# Refining a minibinder against the methyltransferase RsmD

The target is RsmD from Bacillaceae, an enzyme that methylates guanine 966 of 16S ribosomal RNA.

Target sequence: MRIIAGDFKGNRIQPVPNQLTRPTGDKVKESLFQMIGPFFDGGICLDLFAGSGALAIEAISRGMNKAILVDKQPKAISIIHQNVNHLHIQDRVEIYRNDAIRALKAIQKRAIQFDTIFLDPPYHKVSYDKLLYGITSADIVKENGLIICEHDPNTRIEYKDEGYHIWKHEVYSNTTAITILKKGVKDDD

Starting binder: MTEEEREALEAQFDALEEKYKDDDDLAYFMMSGALSRIAFEAKNLDEFLEGAQELMEEYIEALR

Modelled complex:
């Protein structure tokens, strides 16, 4: 797995060994960052199911200032530390071994607001309804900020906060789709 | 670090999680971040335990 663009273009990212979940493919990652970037002028992102850290590291490579990476699995945390150390970006990344919902409660208390939140939960462990309610109610997304949901195409992304709308939806395969929620009113309104 | 030492380290980490699971969410979150870095940097189990002990002393003091 490689960094596609930006300051670390071409560097390898170590994957999490013995993964039960699919890693985000290079074509999906490229399409995503073309939609949300392709480059950033600063900002902070959150990944609540960070895995190897690939999405947040790509965002940093493309110009984001900082990332907070959360994963519950010890092997994922070890791999994130290895990747961040290899790229010398320890001062731009916070790494936490924690449950995603508990992490959201802690983050709410820190009063951090994110430009982008990445969500790729393992299926059947945490529902999108619960995750999205936790994020939107915690007021941790900047105006015009994005929540990026990577999911099975057959999973419906439902949310109840009128302050958000579906900005983009792309299907990449029979197993992979991305739905992007944006905080704020639709441009056509 | 040997596989046995890694397993013992992870068991100690899990025990700390269980012991402090009901603590304030922010305090626990910050502690778990520091602990994961100590676990990554440790060359062996003894080095982890020494770092974790120091961290836990600070954590317990902060909760008073």

The site spans a target strand, Ile95 to Asn98, and two helices. One carries His81, Gln82 and Asn85, and the other Arg102, Lys105, Ala106, Lys109 and Arg110. The 64-residue binder meets it with its first two helices and their connecting loop. Below, residues numbered above 64 are the target's, and the rest are the binder's.

All structures and binding changes here are computed, not measured in the lab. Each variant is compared with the parent sequence, the best design so far.

## 1. Phe29→Trp

Phe29, on helix 2, nestles among the target's Val70, Tyr96, Asn98, Ala103, Ala106 and Ile107. Evaluating Phe29→Trp suggests much poorer binding. No reliable pose emerges, perhaps because the larger ring overfills this pocket.

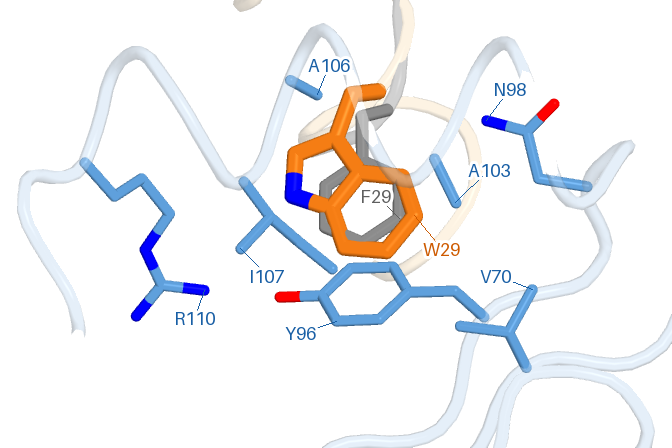
Phe29→Trp near Tyr96, Asn98 and Ala106, with the old side chain gray, the new one orange and target residues blue. The close-ups each come from a single predicted structure, whose polar contacts are dashed; the description keeps to bonds found in a majority of the models.

## 2. Phe13→Glu and Gly33→Tyr

Phe13, on helix 1, rests against the target's Arg97, while Gly33, on helix 2, grazes Ile95 and Tyr96. Under these mutations, predicted affinity drops sharply. The pose is uncertain, and either the lost ring or added bulk beside the strand could be responsible.

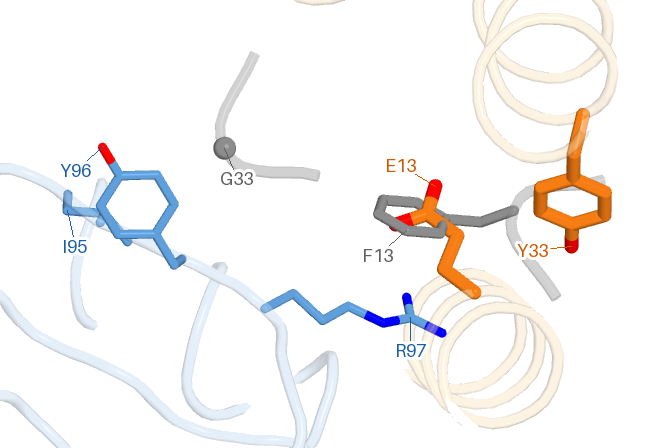
Phe13→Glu and Gly33→Tyr laid onto the parent's pose, with Ile95, Tyr96 and Arg97.

## 3. Tyr28→Ser and Arg37→Asp

On helix 2, Tyr28 lies against the target's Arg102 and Arg37 brushes His81. The predicted change in binding is a large decrease. No dependable complex is modelled. Serine may leave Arg102 uncovered, though the charge reversal could also contribute.

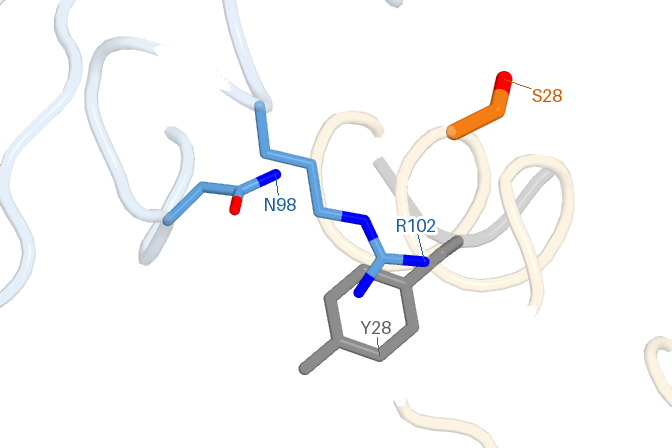
Tyr28→Ser laid onto the parent's pose, with Asn98 and Arg102.

## 4. Arg37→Lys and Leu49→Gln

Arg37 only skims the target's His81, and Leu49, on helix 3, makes no lasting target contact. In a word, the prediction is better. Lys37 now leans on His81, which its slimmer chain may reach more easily, while Gln49 stays clear. Their contributions cannot be separated, and both enter the parent sequence.

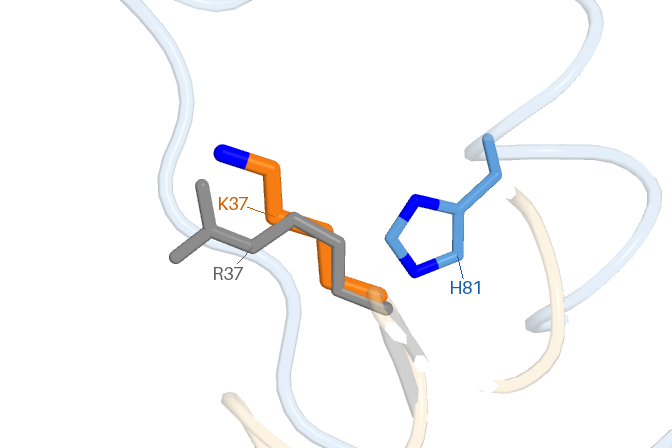
Arg37→Lys beside His81.

## 5. Glu17→Asp and Phe29→Tyr

Glu17, on helix 1, forms a salt bridge with the target's Arg97, and Phe29 fills the pocket by Tyr96. With this pair, the binder is expected to end up binding far worse. Its placement is unresolved. Aspartate may fall short of Arg97, or the added hydroxyl may crowd the pocket.

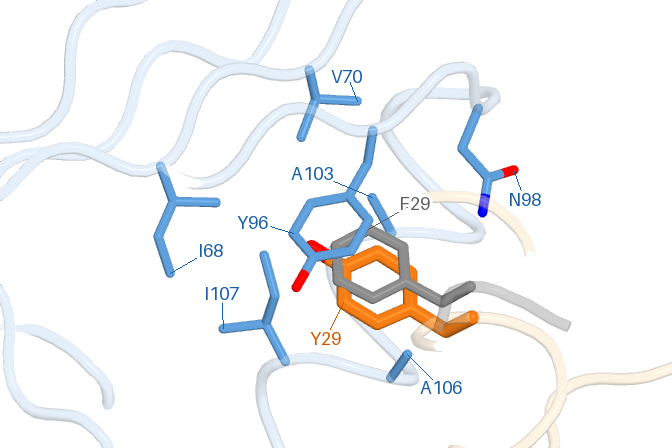
Phe29→Tyr among Val70, Tyr96, Ala103 and Ile107.

## 6. Leu16→Ile and Glu17→Gln

Leu16, on helix 1, has no regular target partner, while Glu17 pairs with Arg97. Versus the parent sequence, this variant is predicted to be the stronger binder. Gln17 trades the salt bridge for a hydrogen bond to the backbone of Arg97, plausibly because an amide can donate as well as accept. Ile16 gains no contact, though it could act indirectly. Both are kept.

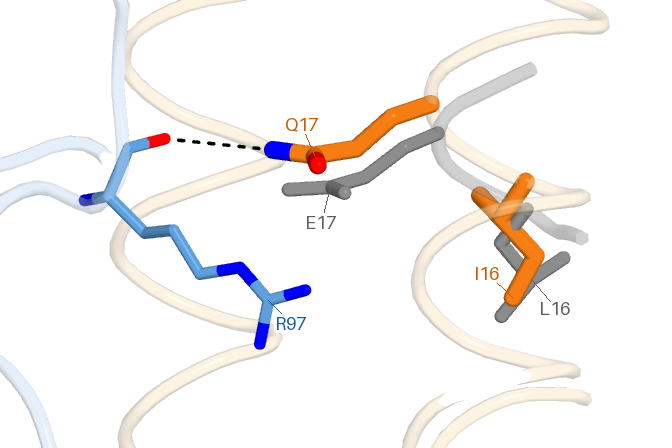
Leu16→Ile and Glu17→Gln, with Arg97.

## 7. Phe29→Asn

Phe29 reaches the target's Val70, Ala103 and Ile107 as well as Tyr96, Asn98 and Ala106. Modelling Phe29→Asn suggests better binding. Asn29 still touches Tyr96 and Ala106 and hydrogen-bonds to Asn98. Nearby, Asp25 now meets Ala106 and Tyr28 meets Asn98. A compact polar residue may let the helix settle closer, and it joins the parent sequence.

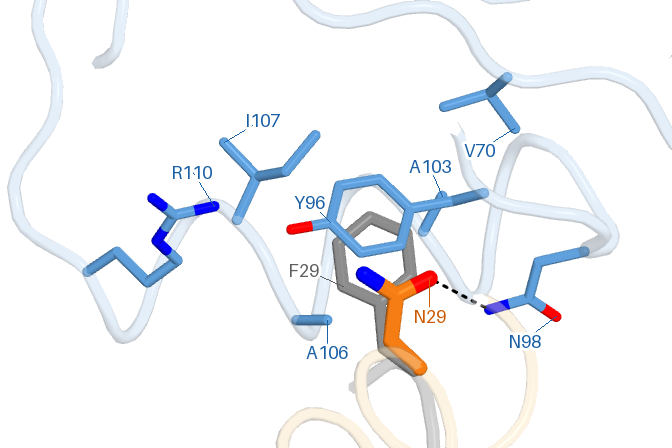
Phe29→Asn near Tyr96, Asn98 and Ala106.

## 8. Tyr20→His and Leu55→Tyr

Tyr20, on helix 1, just reaches the target's Arg102, and Leu55, on helix 3, has no persistent target contact. Under these mutations, predicted affinity goes up. His20 remains marginal and Tyr55 uninvolved. Ser32 gains packing against Arg97, while Lys37 loses its hold on His81. These shifts do not clearly explain the gain. Both mutations carry forward.

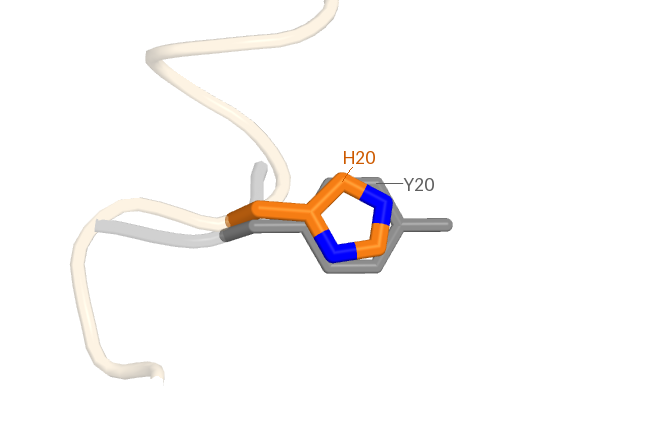
Tyr20→His, with no target residue close enough to be drawn.

## 9. Phe13→Asp and Gly33→Met

Phe13 covers the target's Arg97, and Gly33 sits lightly against the strand. The computed effect on binding is a steep decrease, with no trustworthy pose. As in variant 2, ring loss and added bulk come together, so neither can be singled out.

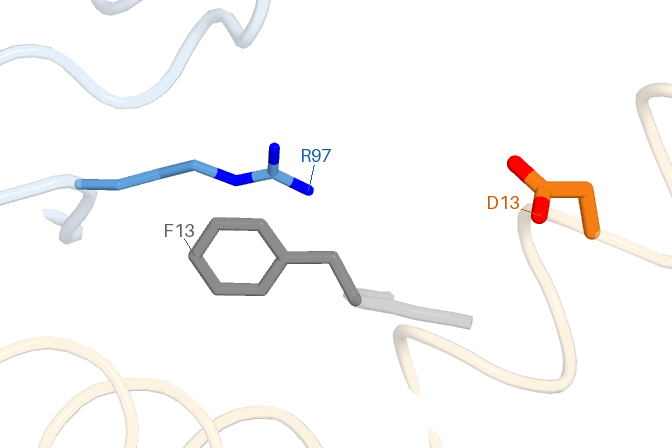
Phe13→Asp laid onto the parent's pose, with Arg97.

## 10. Tyr28→Leu

Tyr28 spans the target's Asn98 and Arg102. Summed up in a word, the prediction is worse. Leu28 keeps Arg102 but loses Asn98, suggesting that a broad, flat ring bridges them better than a short branched chain.

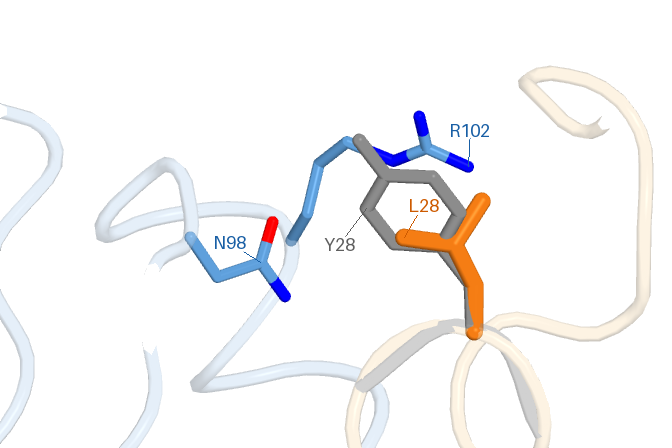
Tyr28→Leu beside Asn98 and Arg102.

## 11. Leu26→Phe and Tyr28→Arg

Leu26, early in helix 2, sits against the target's Ala106, Lys109 and Arg110, while Tyr28 touches Asn98 and Arg102. As for this pair, the modelled binder ends up binding worse. Phe26 retains only Arg110. Arg28 hydrogen-bonds to Asn98 but brings positive charge against Arg102, which loses its backbone hydrogen bond with Asp23. Poorer fit and repulsion may both contribute.

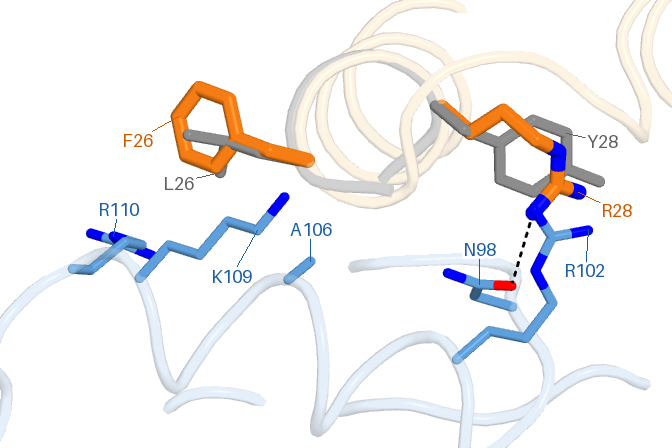
Leu26→Phe and Tyr28→Arg, with Asn98, Arg102, Ala106, Lys109 and Arg110.

## 12. Tyr28→Glu and Asn29→Leu

Tyr28 lies across the target's Asn98 and Arg102, and Asn29 hydrogen-bonds to Asn98. Against the parent sequence, this variant is expected to be the weaker binder. Glu28 gains a salt bridge to Arg102 and a hydrogen bond to Asn98, while Leu29 reaches Ala103 but forms no hydrogen bond. Leu26 slips off Ala106 and Lys109, and Ser32 loses its bond to the Arg97 backbone. The local gains seem to cost the helix its seating.

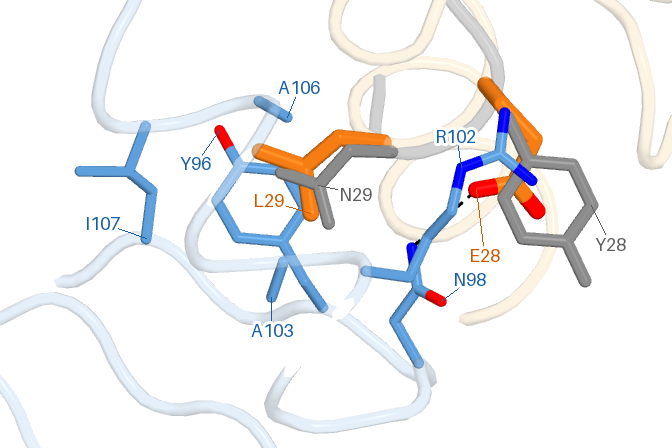
Tyr28→Glu and Asn29→Leu, with Tyr96, Asn98, Arg102 and Ala103.

## 13. Leu26→Trp and Ser32→His

Leu26 contacts the target's Ala106, Lys109 and Arg110, and Ser32, on helix 2, hydrogen-bonds to the Arg97 backbone. The calculation suggests far poorer binding and yields no convincing pose. Either larger side chain could push the helix away.

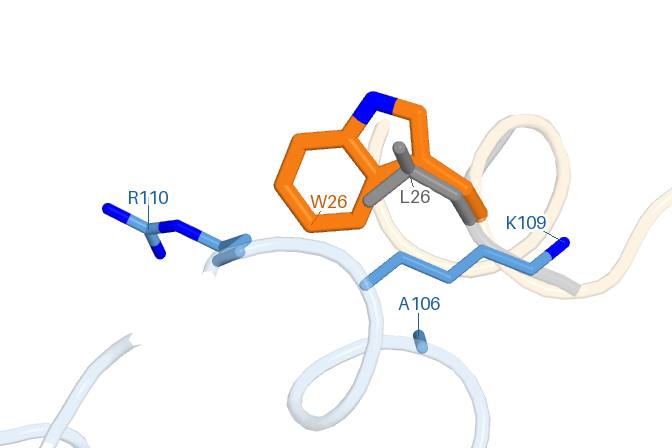
Leu26→Trp near Ala106, Lys109 and Arg110.

## 14. Asp24→Arg and Leu26→Met

Asp24, in the loop, forms a salt bridge with the target's Lys109, which Leu26 also touches. Under these mutations, computed affinity falls steeply. The binding geometry is unclear. Arginine would face a like charge, a plausible cause, although methionine may also fit poorly.

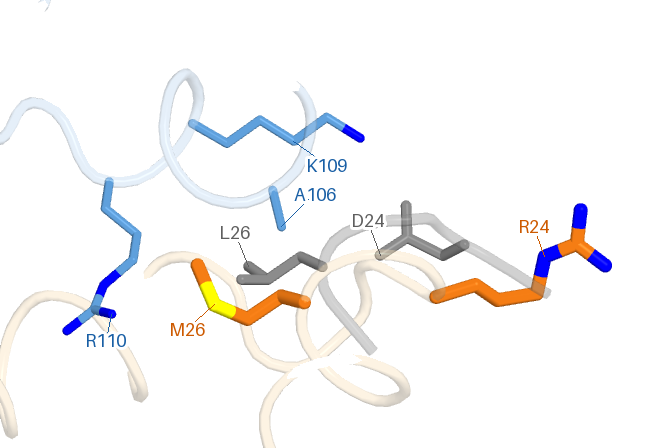
Asp24→Arg and Leu26→Met, with Ala106, Lys109 and Arg110.

## 15. Asp24→Tyr

Here only Asp24, the partner of the target's Lys109, changes. The predicted result is a large decrease in binding. Tyr24 merely grazes Arg102, Leu26 loses Lys109, and Met30 loses Tyr96. The salt bridge probably helps anchor the start of helix 2.

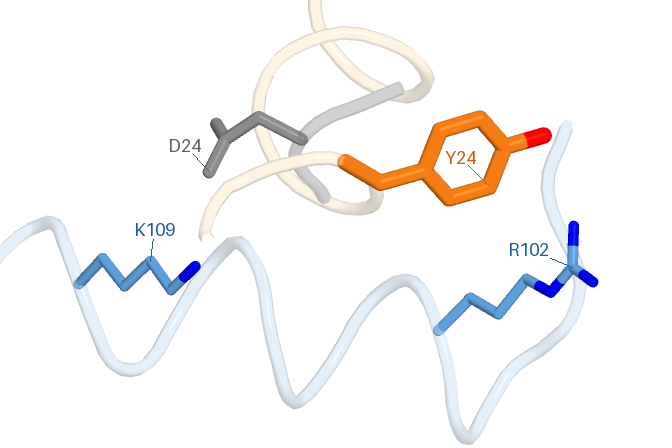
Asp24→Tyr, with Arg102 and Lys109.

## 16. Asn29→Ser and Gly33→Trp

Asn29 bonds to the target's Asn98, and Gly33 skirts Ile95 and Tyr96. In short, the prediction is much worse. No credible pose is found. Serine may be too short to reach Asn98, and tryptophan may collide with the strand.

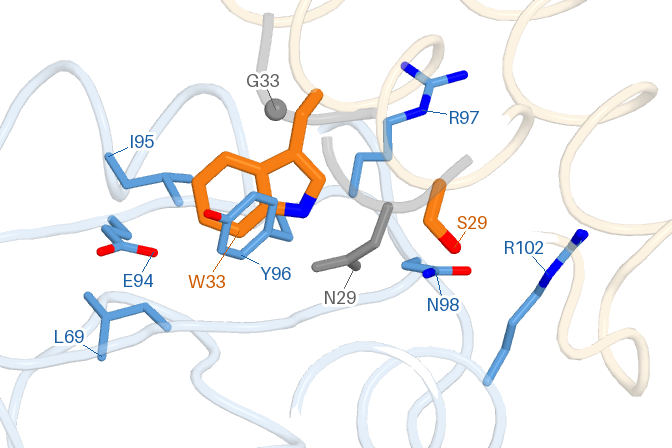
Asn29→Ser and Gly33→Trp laid onto the parent's pose, with Ile95, Tyr96, Arg97 and Asn98.

## 17. Glu10→Arg and Phe40→Arg

In the parent sequence, Glu10 on helix 1 forms a salt bridge with the target's Arg97, and Phe40 on helix 2 covers His81, Gln82 and Asn85. With both replaced, the binder is predicted to bind far worse. Its position is uncertain, and repulsion from Arg97 or lost aromatic packing could be the cause.

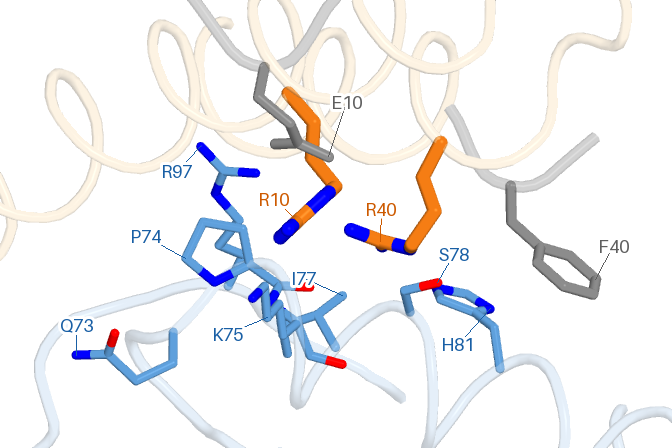
Glu10→Arg and Phe40→Arg laid onto the parent's pose, with Ser78, His81 and Arg97.

## The resulting design

The best design is variant 8, carrying Leu16→Ile, Glu17→Gln, Tyr20→His, Phe29→Asn, Arg37→Lys, Leu49→Gln and Leu55→Tyr. It is predicted to bind far better than the starting binder, with a confidently modelled interface.

Final binder: MTEEEREALEAQFDAIQEKHKDDDDLAYNMMSGALSKIAFEAKNLDEFQEGAQEYMEEYIEALR

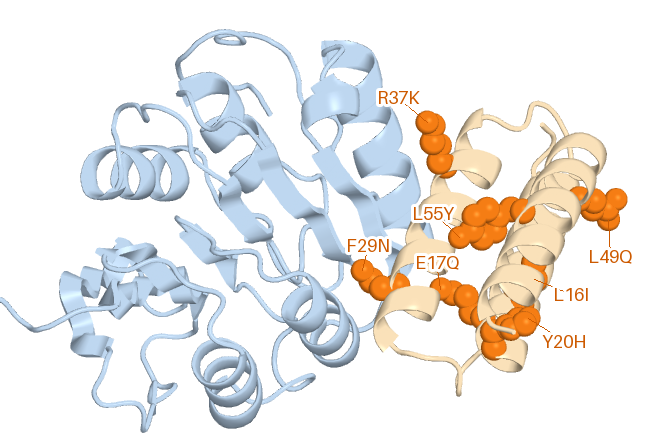
The final complex, with the target pale blue, the binder pale orange and side chains that differ from the start as orange spheres.

## What this target wants

The predictions favor acidic partners for the target's basic residues: Glu10 and Asp14 for Arg97, Asp25 for Arg102, and Asp24 for Lys109. The loop backbone at Lys21 and Asp23 also holds Arg102. Yet extra salt bridges do not guarantee a gain, as the Glu28 variant shows.

Along the target strand, the models favor neutral hydrogen bonders: Gln17 and Ser32 for the Arg97 backbone, and Asn29 for Asn98. Packing comes from Phe13 on Arg97, Leu26 by Ala106, Tyr28 across Asn98 and Arg102, Met30 on Tyr96, and Phe40 on His81, to which Ser36 also hydrogen-bonds.

The predictions argue against enlarging the ring at position 29, replacing Tyr28 or removing Asp24. Bulk at positions 26, 32 and 33 and new positive charges near the target's basic residues also look unfavorable, though these appear only in paired mutations.